Student: The target is a DUF5659 domain-containing protein from Pyrodictium, with this sequence: MEGLGMTSRAVEKASKVQALLQSSGFYVSRHASSMLVMHFDRIVATLHVYDEECRLHVYRPWMSENREALEQLRTLLARLCSSVVEKTMPGDAGA

The starting nanobody, numbered sequentially, is: DVQLQASGGGSVQAGGSLRLSCVASQNLSSFMLMGWYRQVPGSQRERVALIVDEITNYAGSVEGRFTISRDNAKNSIYLQMNNLKPEDSAVYYCRAMDDGDYWGQGTQVTVSS

Folding the sequences together gives this model.
Amino acid sequence: MEGLGMTSRAVEKASKVQALLQSSGFYVSRHASSMLVMHFDRIVATLHVYDEECRLHVYRPWMSENREALEQLRTLLARLCSSVVEKTMPGDAGA
Amino acid sequence: DVQLQASGGGSVQAGGSLRLSCVASQNLSSFMLMGWYRQVPGSQRERVALIVDEITNYAGSVEGRFTISRDNAKNSIYLQMNNLKPEDSAVYYCRAMDDGDYWGQGTQVTVSS
Repeated sequence: MEGLGMTSRAVEKASKVQALLQSSGFYVSRHASSMLVMHFDRIVATLHVYDEECRLHVYRPWMSENREALEQLRTLLARLCSSVVEKTMPGDAGA
Repeated sequence: DVQLQASGGGSVQAGGSLRLSCVASQNLSSFMLMGWYRQVPGSQRERVALIVDEITNYAGSVEGRFTISRDNAKNSIYLQMNNLKPEDSAVYYCRAMDDGDYWGQGTQVTVSS
């Protein structure tokens, strides 16, 4: 079943993304192709890697305090993800 | 208002195990973060184990020894603590967040050598 290699490729890409983030000062917890990204014990984002895109979840209660960390994170992801789809958590109620 | 009730603490010899429980007053699916922190007198609360967006995270000092889990039917999260060490002695607090930030009352864990 070589056609399911995208799960394996996503996990390999997630491993490379983890290494890049850790080398840049982030703390990363990874399970398969998903990871929790932290900076100075603050939760910055969760990230889910797929073959053709990375999905970045950012958290509204912490967005302002993570402003610089998020900009750095977005820049690093652009190096390894051909597409980054960002979603704000919890969902946008009034914007 | 969300209520969190922690239990399962106690005294155990080094090398032993304990299982902490935290029961929430609402469905766990509404939280974006759930987990456990601990505190010794004179120090800040420190992260032990979290579930965020279904991803687990552990402090390095407990990785491989502690396991966080949840049971949605019982509105509960758990912390299985194996191979306990005296430095694990602390009050353990469960935490949950939606737009609000909620803490349980804590449960004491004491590990004697």

Tutor: Every structure and binding outcome here is computed, and none is measured.

Student: What happens when the nanobody takes L33F, V52F and M97E?

Tutor: Predicted binding is far weaker. Originally, binder Leu33 and Met97 rest against target Trp62, and Val52 against target Leu36 and Thr46. Extra bulk or a new charge may disturb this packing, but the mutant has no reliable placement, so the cause is uncertain.

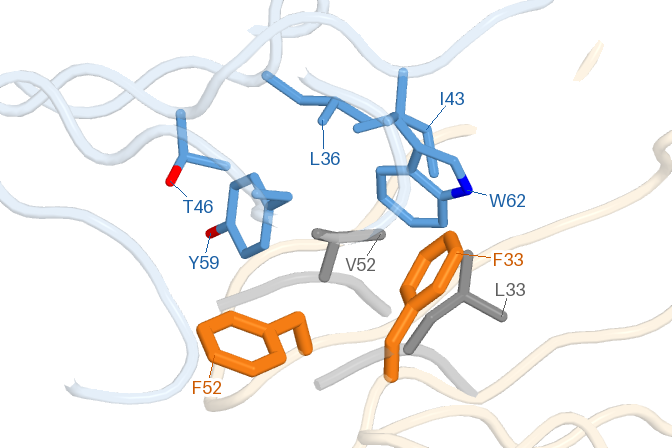
V52F and L33F overlaid on the earlier pose near target Leu36, Thr46 and Trp62, with old side chains gray, new ones orange and target residues blue. Throughout, dashed lines are the polar contacts of just the one model drawn; only those that persist from model to model count as bonds in the text.

Student: What about L33R with N57H?

Tutor: This mutant ranks far worse. Binder Asn57, in the CDR2 loop, normally hydrogen-bonds to target Ser29 and touches Leu36. Histidine changes that shape, while arginine brings charge to a hydrophobic contact at 33. The model cannot settle on a pose to distinguish their effects.

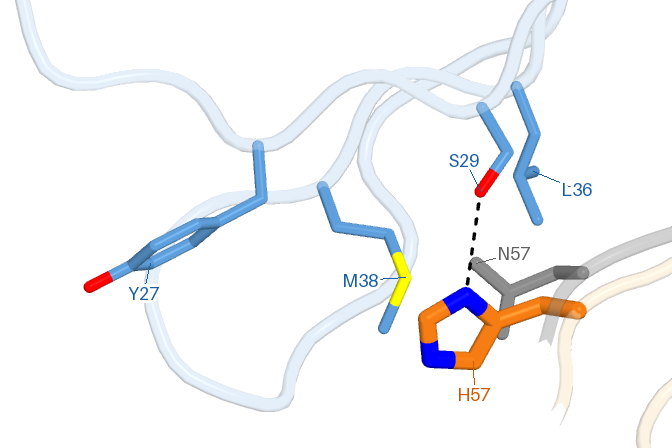
N57H beside target Tyr27, Ser29, Leu36 and Met38.

Student: And D53L with T56A?

Tutor: The modelled interface deteriorates sharply. Binder Asp53 hydrogen-bonds to target Thr46, His48, His57 and Tyr59, whereas leucine only leans on Thr46. Binder Thr56 had little contact to lose, so the missing polar network is the likelier cause.

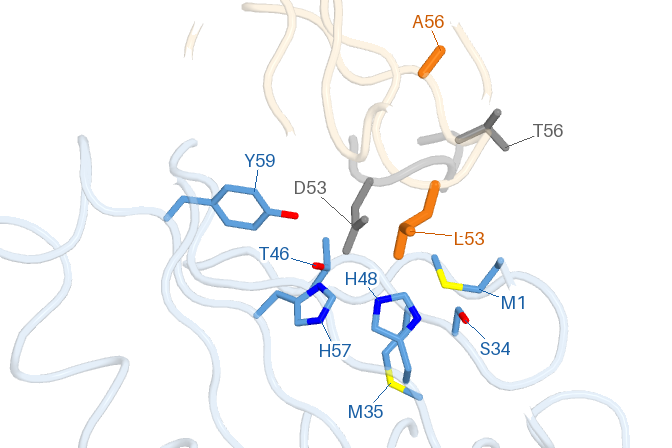
D53L and T56A with target Thr46, His48, His57 and Tyr59.

Student: How do L33Y and Y58L fare?

Tutor: They rank worse. Binder Tyr33 keeps the contact with target Trp62 and adds Ile43, while neither residue at binder position 58 touches the target consistently. These contacts do not explain the decline.

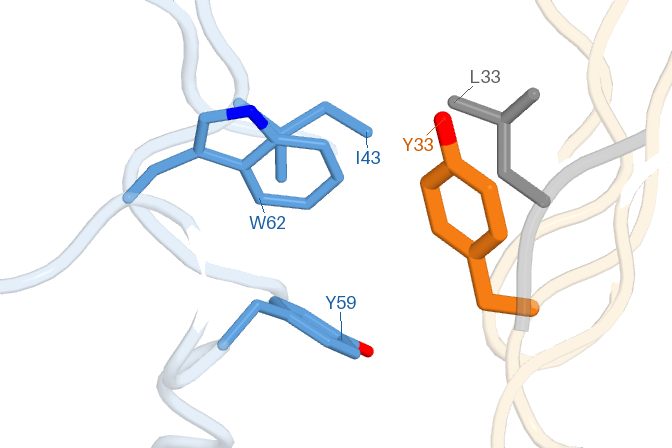
L33Y near target Ile43, Tyr59 and Trp62.

Student: What do D53G and M97Q do?

Tutor: Predicted binding is much weaker. Binder Gln97, in CDR3, still lies against target Trp62 and adds a hydrogen bond to it. Glycine at 53, however, has no side chain to reach the target's polar cluster, a loss that probably outweighs the new bond.

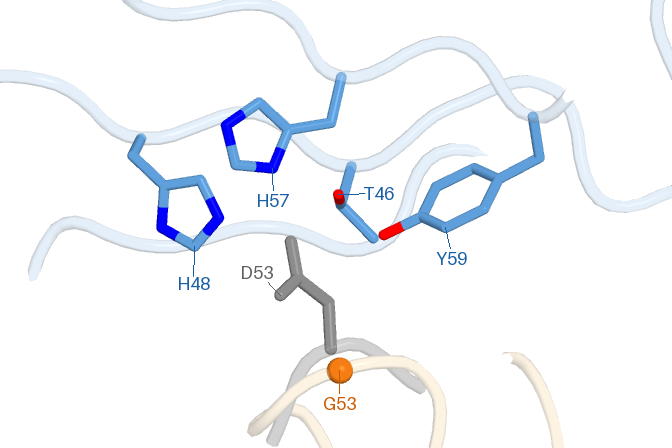
D53G with target Thr46, His48, His57 and Tyr59.

Student: What comes of M32Y, N57Y and D99Y?

Tutor: The modelled interface improves, and this becomes the best design so far. In CDR1, Tyr32 keeps methionine's contact with target Tyr59 and trades Pro61 for Pro90. Binder Tyr57 spreads over target Ser29, Ser34, Met35 and Leu36. Where binder Asp99 only grazed target Pro90, Tyr99 packs against Pro90 and Ala95 and hydrogen-bonds to the backbone of Gly91 and Ala95.

The broad rings plausibly bury more surface, though no swap can be credited alone. The pose also moves, and binder Asp53 lets go of target Thr46.

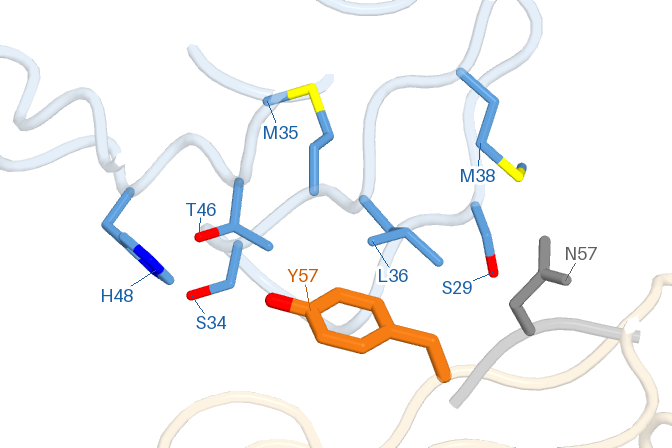
N57Y among target Ser29, Ser34, Met35 and Leu36.

Student: With those tyrosines carried forward, what about I55R, Y57G and Y99F?

Tutor: That mutant ranks far worse, and its position on the target is unresolved. Binder Ile55, which lay against target His31 and Ser34, becomes long and charged. Glycine removes the ring at 57, and phenylalanine drops the hydroxyl at 99. Any of these could contribute.

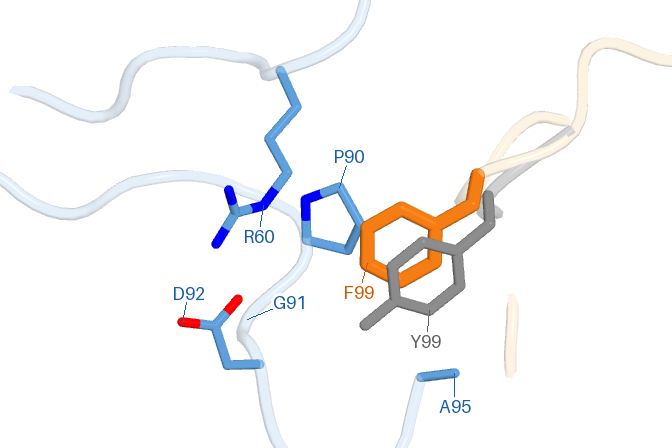
Y99F overlaid on the earlier pose near target Pro90, Gly91 and Ala95.

Student: And D98E with Y99W?

Tutor: Predicted binding is stronger, so both swaps join the best design so far. Binder Glu98 only brushes target Pro90, as aspartate did. Trp99 gives up tyrosine's backbone hydrogen bonds but lies against target Arg60, Pro90, Asp92 and Ala93. Its larger ring may suit these loops, although the swaps are not separated.

Elsewhere, binder Tyr32 gains target Pro61 and Met89. Framework Arg47 leaves target Leu36 and Met38 but gains a hydrogen bond to the backbone of Asp41.

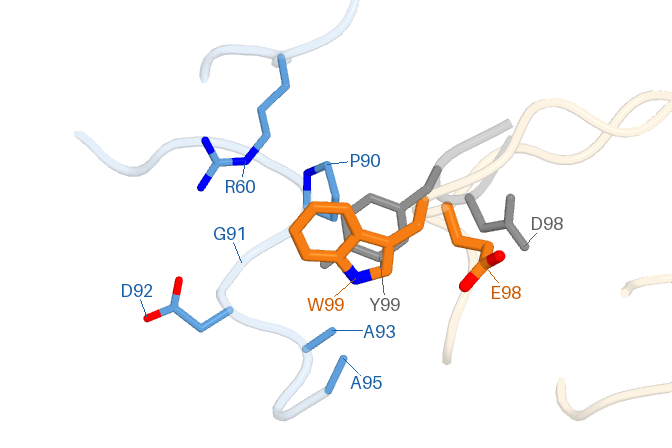
Y99W and D98E with target Arg60, Pro90, Asp92 and Ala93.

Student: From there, what do I55F and T56N give?

Tutor: A much poorer modelled interface. Binder Ile55 now fits against target Ser34, Met35, Leu36 and Thr46; phenylalanine keeps only Ser34 and picks up His48. Binder position 56 loses its backbone hydrogen bond to target Ser29, and Arg47 loses its salt bridge to target Asp41. A flat ring may fit this strand surface less well than a branched chain.

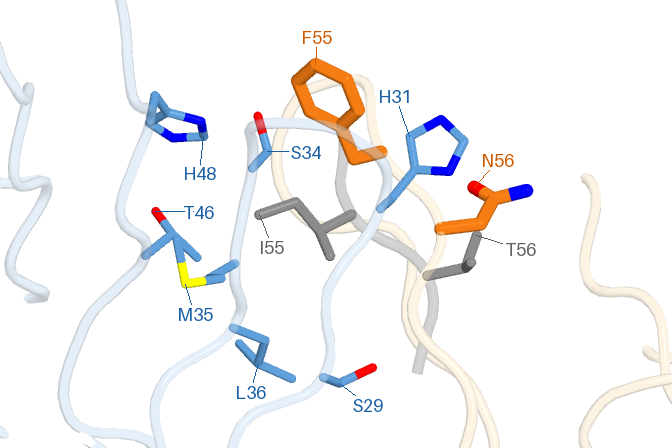
I55F and T56N near target Ser29, Ser34, Met35, Leu36 and Thr46.

Student: How about I55P with Y57D?

Tutor: Predicted binding is far weaker. Binder Pro55 sits along target Ser29, Arg30, His31 and Ser34, away from Leu36. Binder Tyr57 had covered target Tyr27, Leu36 and Met38; aspartate loses Tyr27 and puts charge beside the other two, probably a poor match. The nanobody shifts, and its Tyr32 leaves target Tyr59, Pro61 and Pro90.

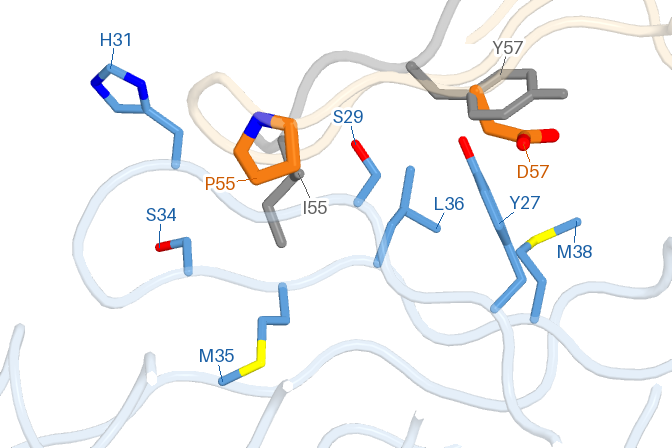
I55P and Y57D with target Tyr27, Ser29, His31, Leu36 and Met38.

Student: What happens with Y32N, V52E and T56F?

Tutor: The mutant ranks much worse, with no dependable pose. Asparagine removes the ring that binder position 32 lays against target Tyr59, Pro61, Met89 and Pro90, and glutamate puts charge where Val52 met target Leu36. Both seem unfavorable, but the added bulk at 56 could also matter.

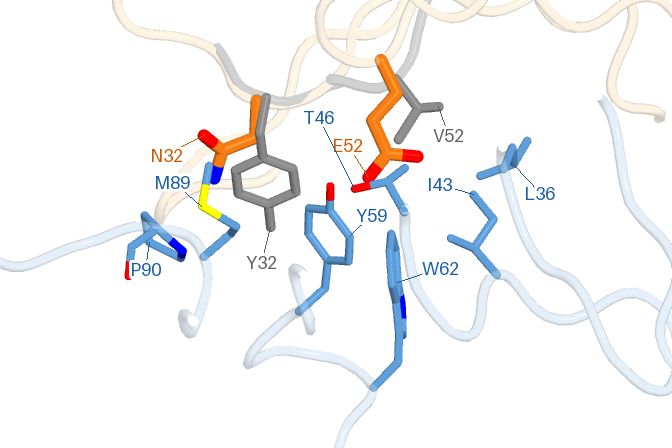
Y32N and V52E overlaid on the earlier pose near target Leu36, Tyr59, Met89 and Pro90.

Student: And Y32I with V52Y?

Tutor: The modelled interface deteriorates badly. Binder Ile32 makes no lasting contact, and Tyr52 meets target Ser34 and Thr46 instead of Leu36. The pose moves, breaking binder Asp53's hydrogen bonds to target Thr46 and His48. A large residue at 52 may displace its neighbor, or losing the ring at 32 may let the nanobody slide.

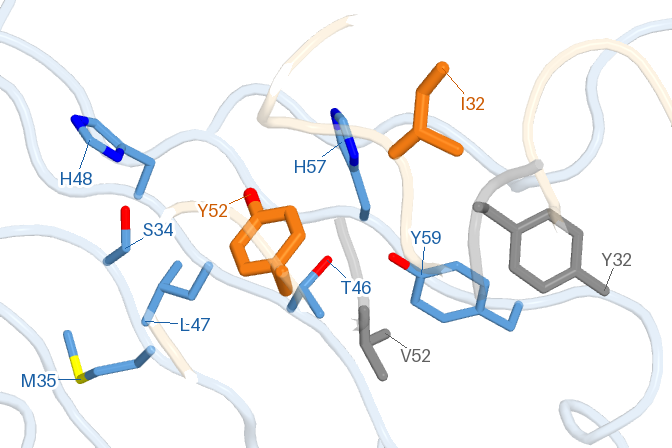
V52Y and Y32I with target Ser34, Thr46, His48 and Tyr59.

Student: What is the result of Y32W, L50F and W99R?

Tutor: Much weaker predicted binding. Binder Trp32 keeps most of tyrosine's partners, exchanging target Met89 for Trp62. Phe50 packs against target Leu36 and Ile43, where leucine hardly made contact. But binder Arg99 loses tryptophan's packing and sits close to target Arg60, so repulsion between positive charges is a plausible contributor.

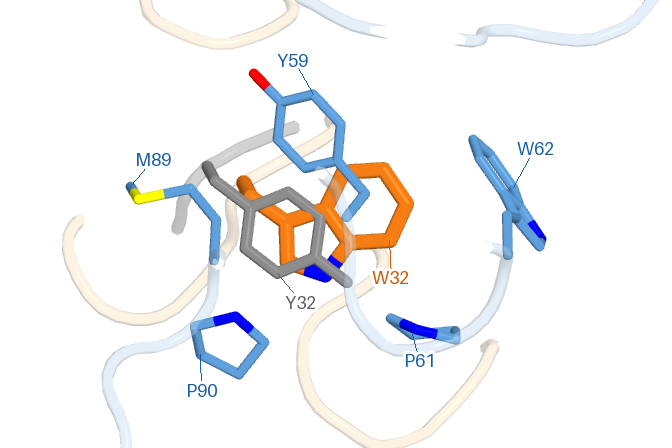
Y32W among target Tyr59, Pro61, Trp62, Met89 and Pro90.

Student: What about L50Y, D53E and E98Q?

Tutor: This mutant ranks worse. Binder Tyr50 settles against target Ile43, and position 98 remains peripheral. Glu53 keeps hydrogen bonds to target His57 and Tyr59 and reaches Met89, but loses Thr46 and His48. The charge is unchanged, which suggests that side-chain length matters here too.

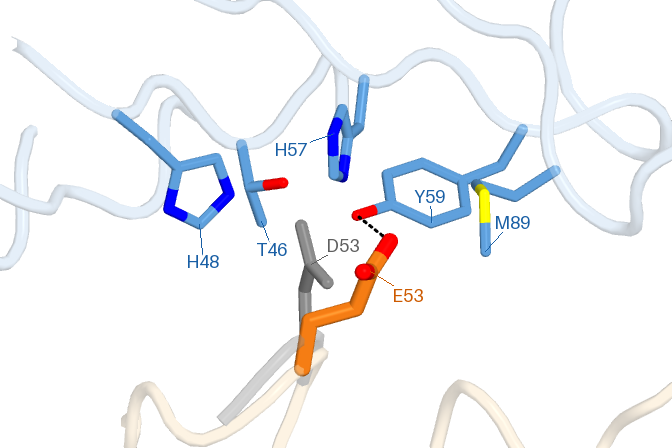
D53E with target Thr46, His48, His57, Tyr59 and Met89.

Student: How do Y32M, Y57N and W99D compare?

Tutor: Predicted binding is weaker. These swaps restore the starting residues at those positions. Binder Met32 has no stable contact, Asn57 keeps only target Leu36, and Asp99 just skims target Pro90. The pose changes as well. This supports the value of the aromatic residues as a group, without ordering them.

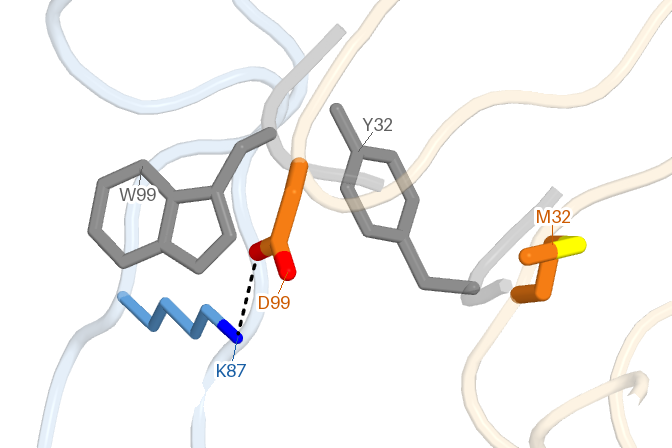
W99D and Y32M near target Lys87, with the old binder overlaid on the new pose.

Student: What do Y32I, I55N and E98L do?

Tutor: They rank far worse, leaving the complex too uncertain to read new contacts. The binder loses its ring at 32, and polar asparagine replaces the isoleucine that lay against target Met35 and Leu36. Those changes seem likelier causes than the swap at 98, which had little contact.

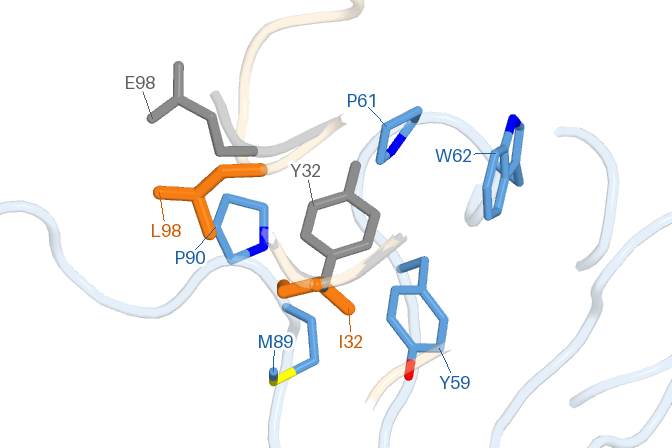
Y32I and E98L overlaid on the earlier pose near target Tyr59, Pro61, Met89 and Pro90.

Student: And L33V, V52E and D53G?

Tutor: Predicted binding is far weaker, and no convincing pose emerges. Valine shortens the binder side chain facing target Trp62, glutamate brings charge toward target Leu36, and glycine removes Asp53's hydrogen-bonding group. Their shares of the loss cannot be separated.

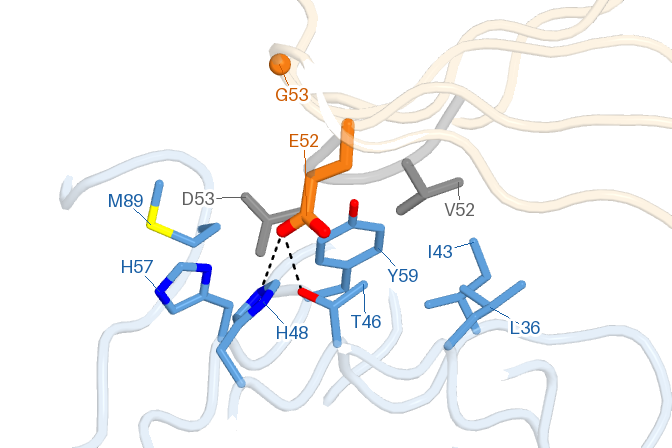
V52E and D53G with target Leu36, Thr46, His48, His57 and Tyr59.

Student: What about V52T, E98D and W99D?

Tutor: The mutant ranks much worse and cannot be placed with confidence. Threonine is about valine's size but adds a hydroxyl near target Leu36. Aspartate at binder position 99 removes the ring spanning target Arg60 and Pro90. Since Asp99 also appeared in a milder decline, the other swaps may contribute.

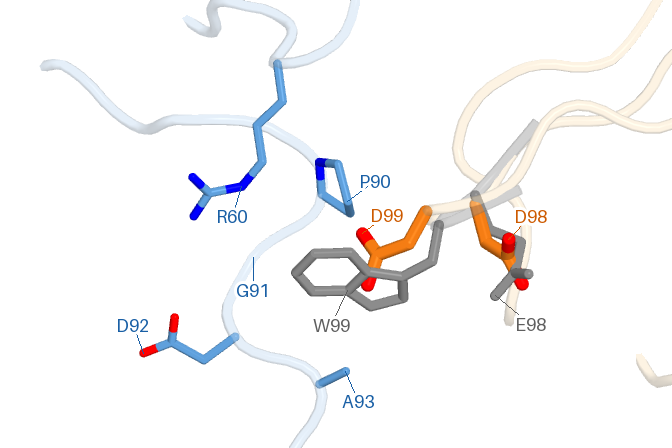
W99D and E98D overlaid on the earlier pose near target Arg60, Pro90, Asp92 and Ala93.

Student: What happens with L33D, D53E and Y57W?

Tutor: The modelled interface deteriorates greatly. Binder Asp33 leaves target Trp62 and hydrogen-bonds to Tyr59. Glu53 bonds to target Thr46, His48 and His57 but misses Tyr59, while binder Trp57 keeps target Leu36 and Met38 but loses Tyr27. Binder Met97 also leaves Trp62, and Arg47's salt bridge breaks. The new hydrogen bond apparently cannot offset these losses.

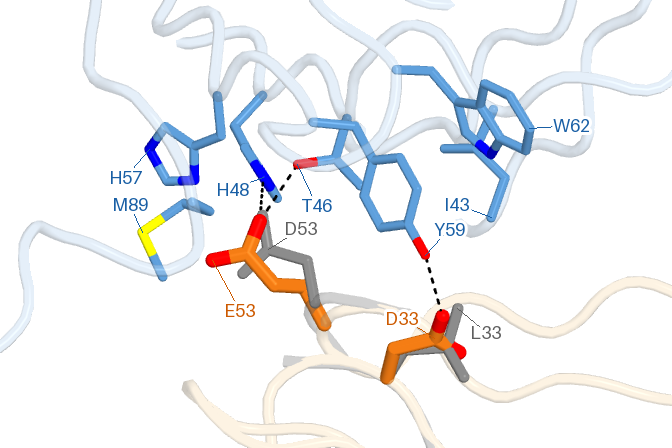
D53E and L33D with target Thr46, His48, His57, Tyr59 and Trp62.

Student: Which design is best overall?

Tutor: The one carrying M32Y, N57Y, D98E and D99W. It ranks far better than the start, with a confidently predicted interface. Its sequence is: DVQLQASGGGSVQAGGSLRLSCVASQNLSSFYLMGWYRQVPGSQRERVALIVDEITYYAGSVEGRFTISRDNAKNSIYLQMNNLKPEDSAVYYCRAMEWGDYWGQGTQVTVSS

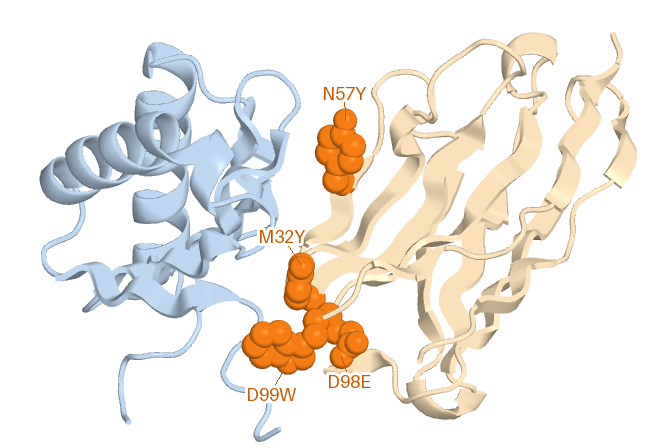
The final complex, with the target pale blue, the binder pale orange and side chains that differ from the start as orange spheres.

Student: So what does this target want from a binder?

Tutor: The predictions favor a precise polar contact surrounded by aromatic and hydrophobic packing. The polar contact is binder Asp53, hydrogen-bonded to target Thr46, His48, His57 and Tyr59. Every mutant replacing it ranks worse, even with glutamate.

For the rings, they favor binder Tyr32 against target Tyr59, Pro61, Met89 and Pro90; binder Tyr57 over target Tyr27, Leu36 and Met38; and binder Trp99 against the target loops bearing Arg60 and Pro90.

Elsewhere they favor keeping the binder's aliphatic residues: Val52 and Ile55 by target Leu36, and Leu33 and Met97 by target Trp62. Binder Arg47 pairs with target Asp41, and the backbone of binder Thr56 bonds to target Ser29.

They argue against added bulk or polarity at binder positions 33, 52 and 55, stripping away the rings, and positive charge at 99 near target Arg60. Because every mutant combines swaps, each preference for a single position remains an inference.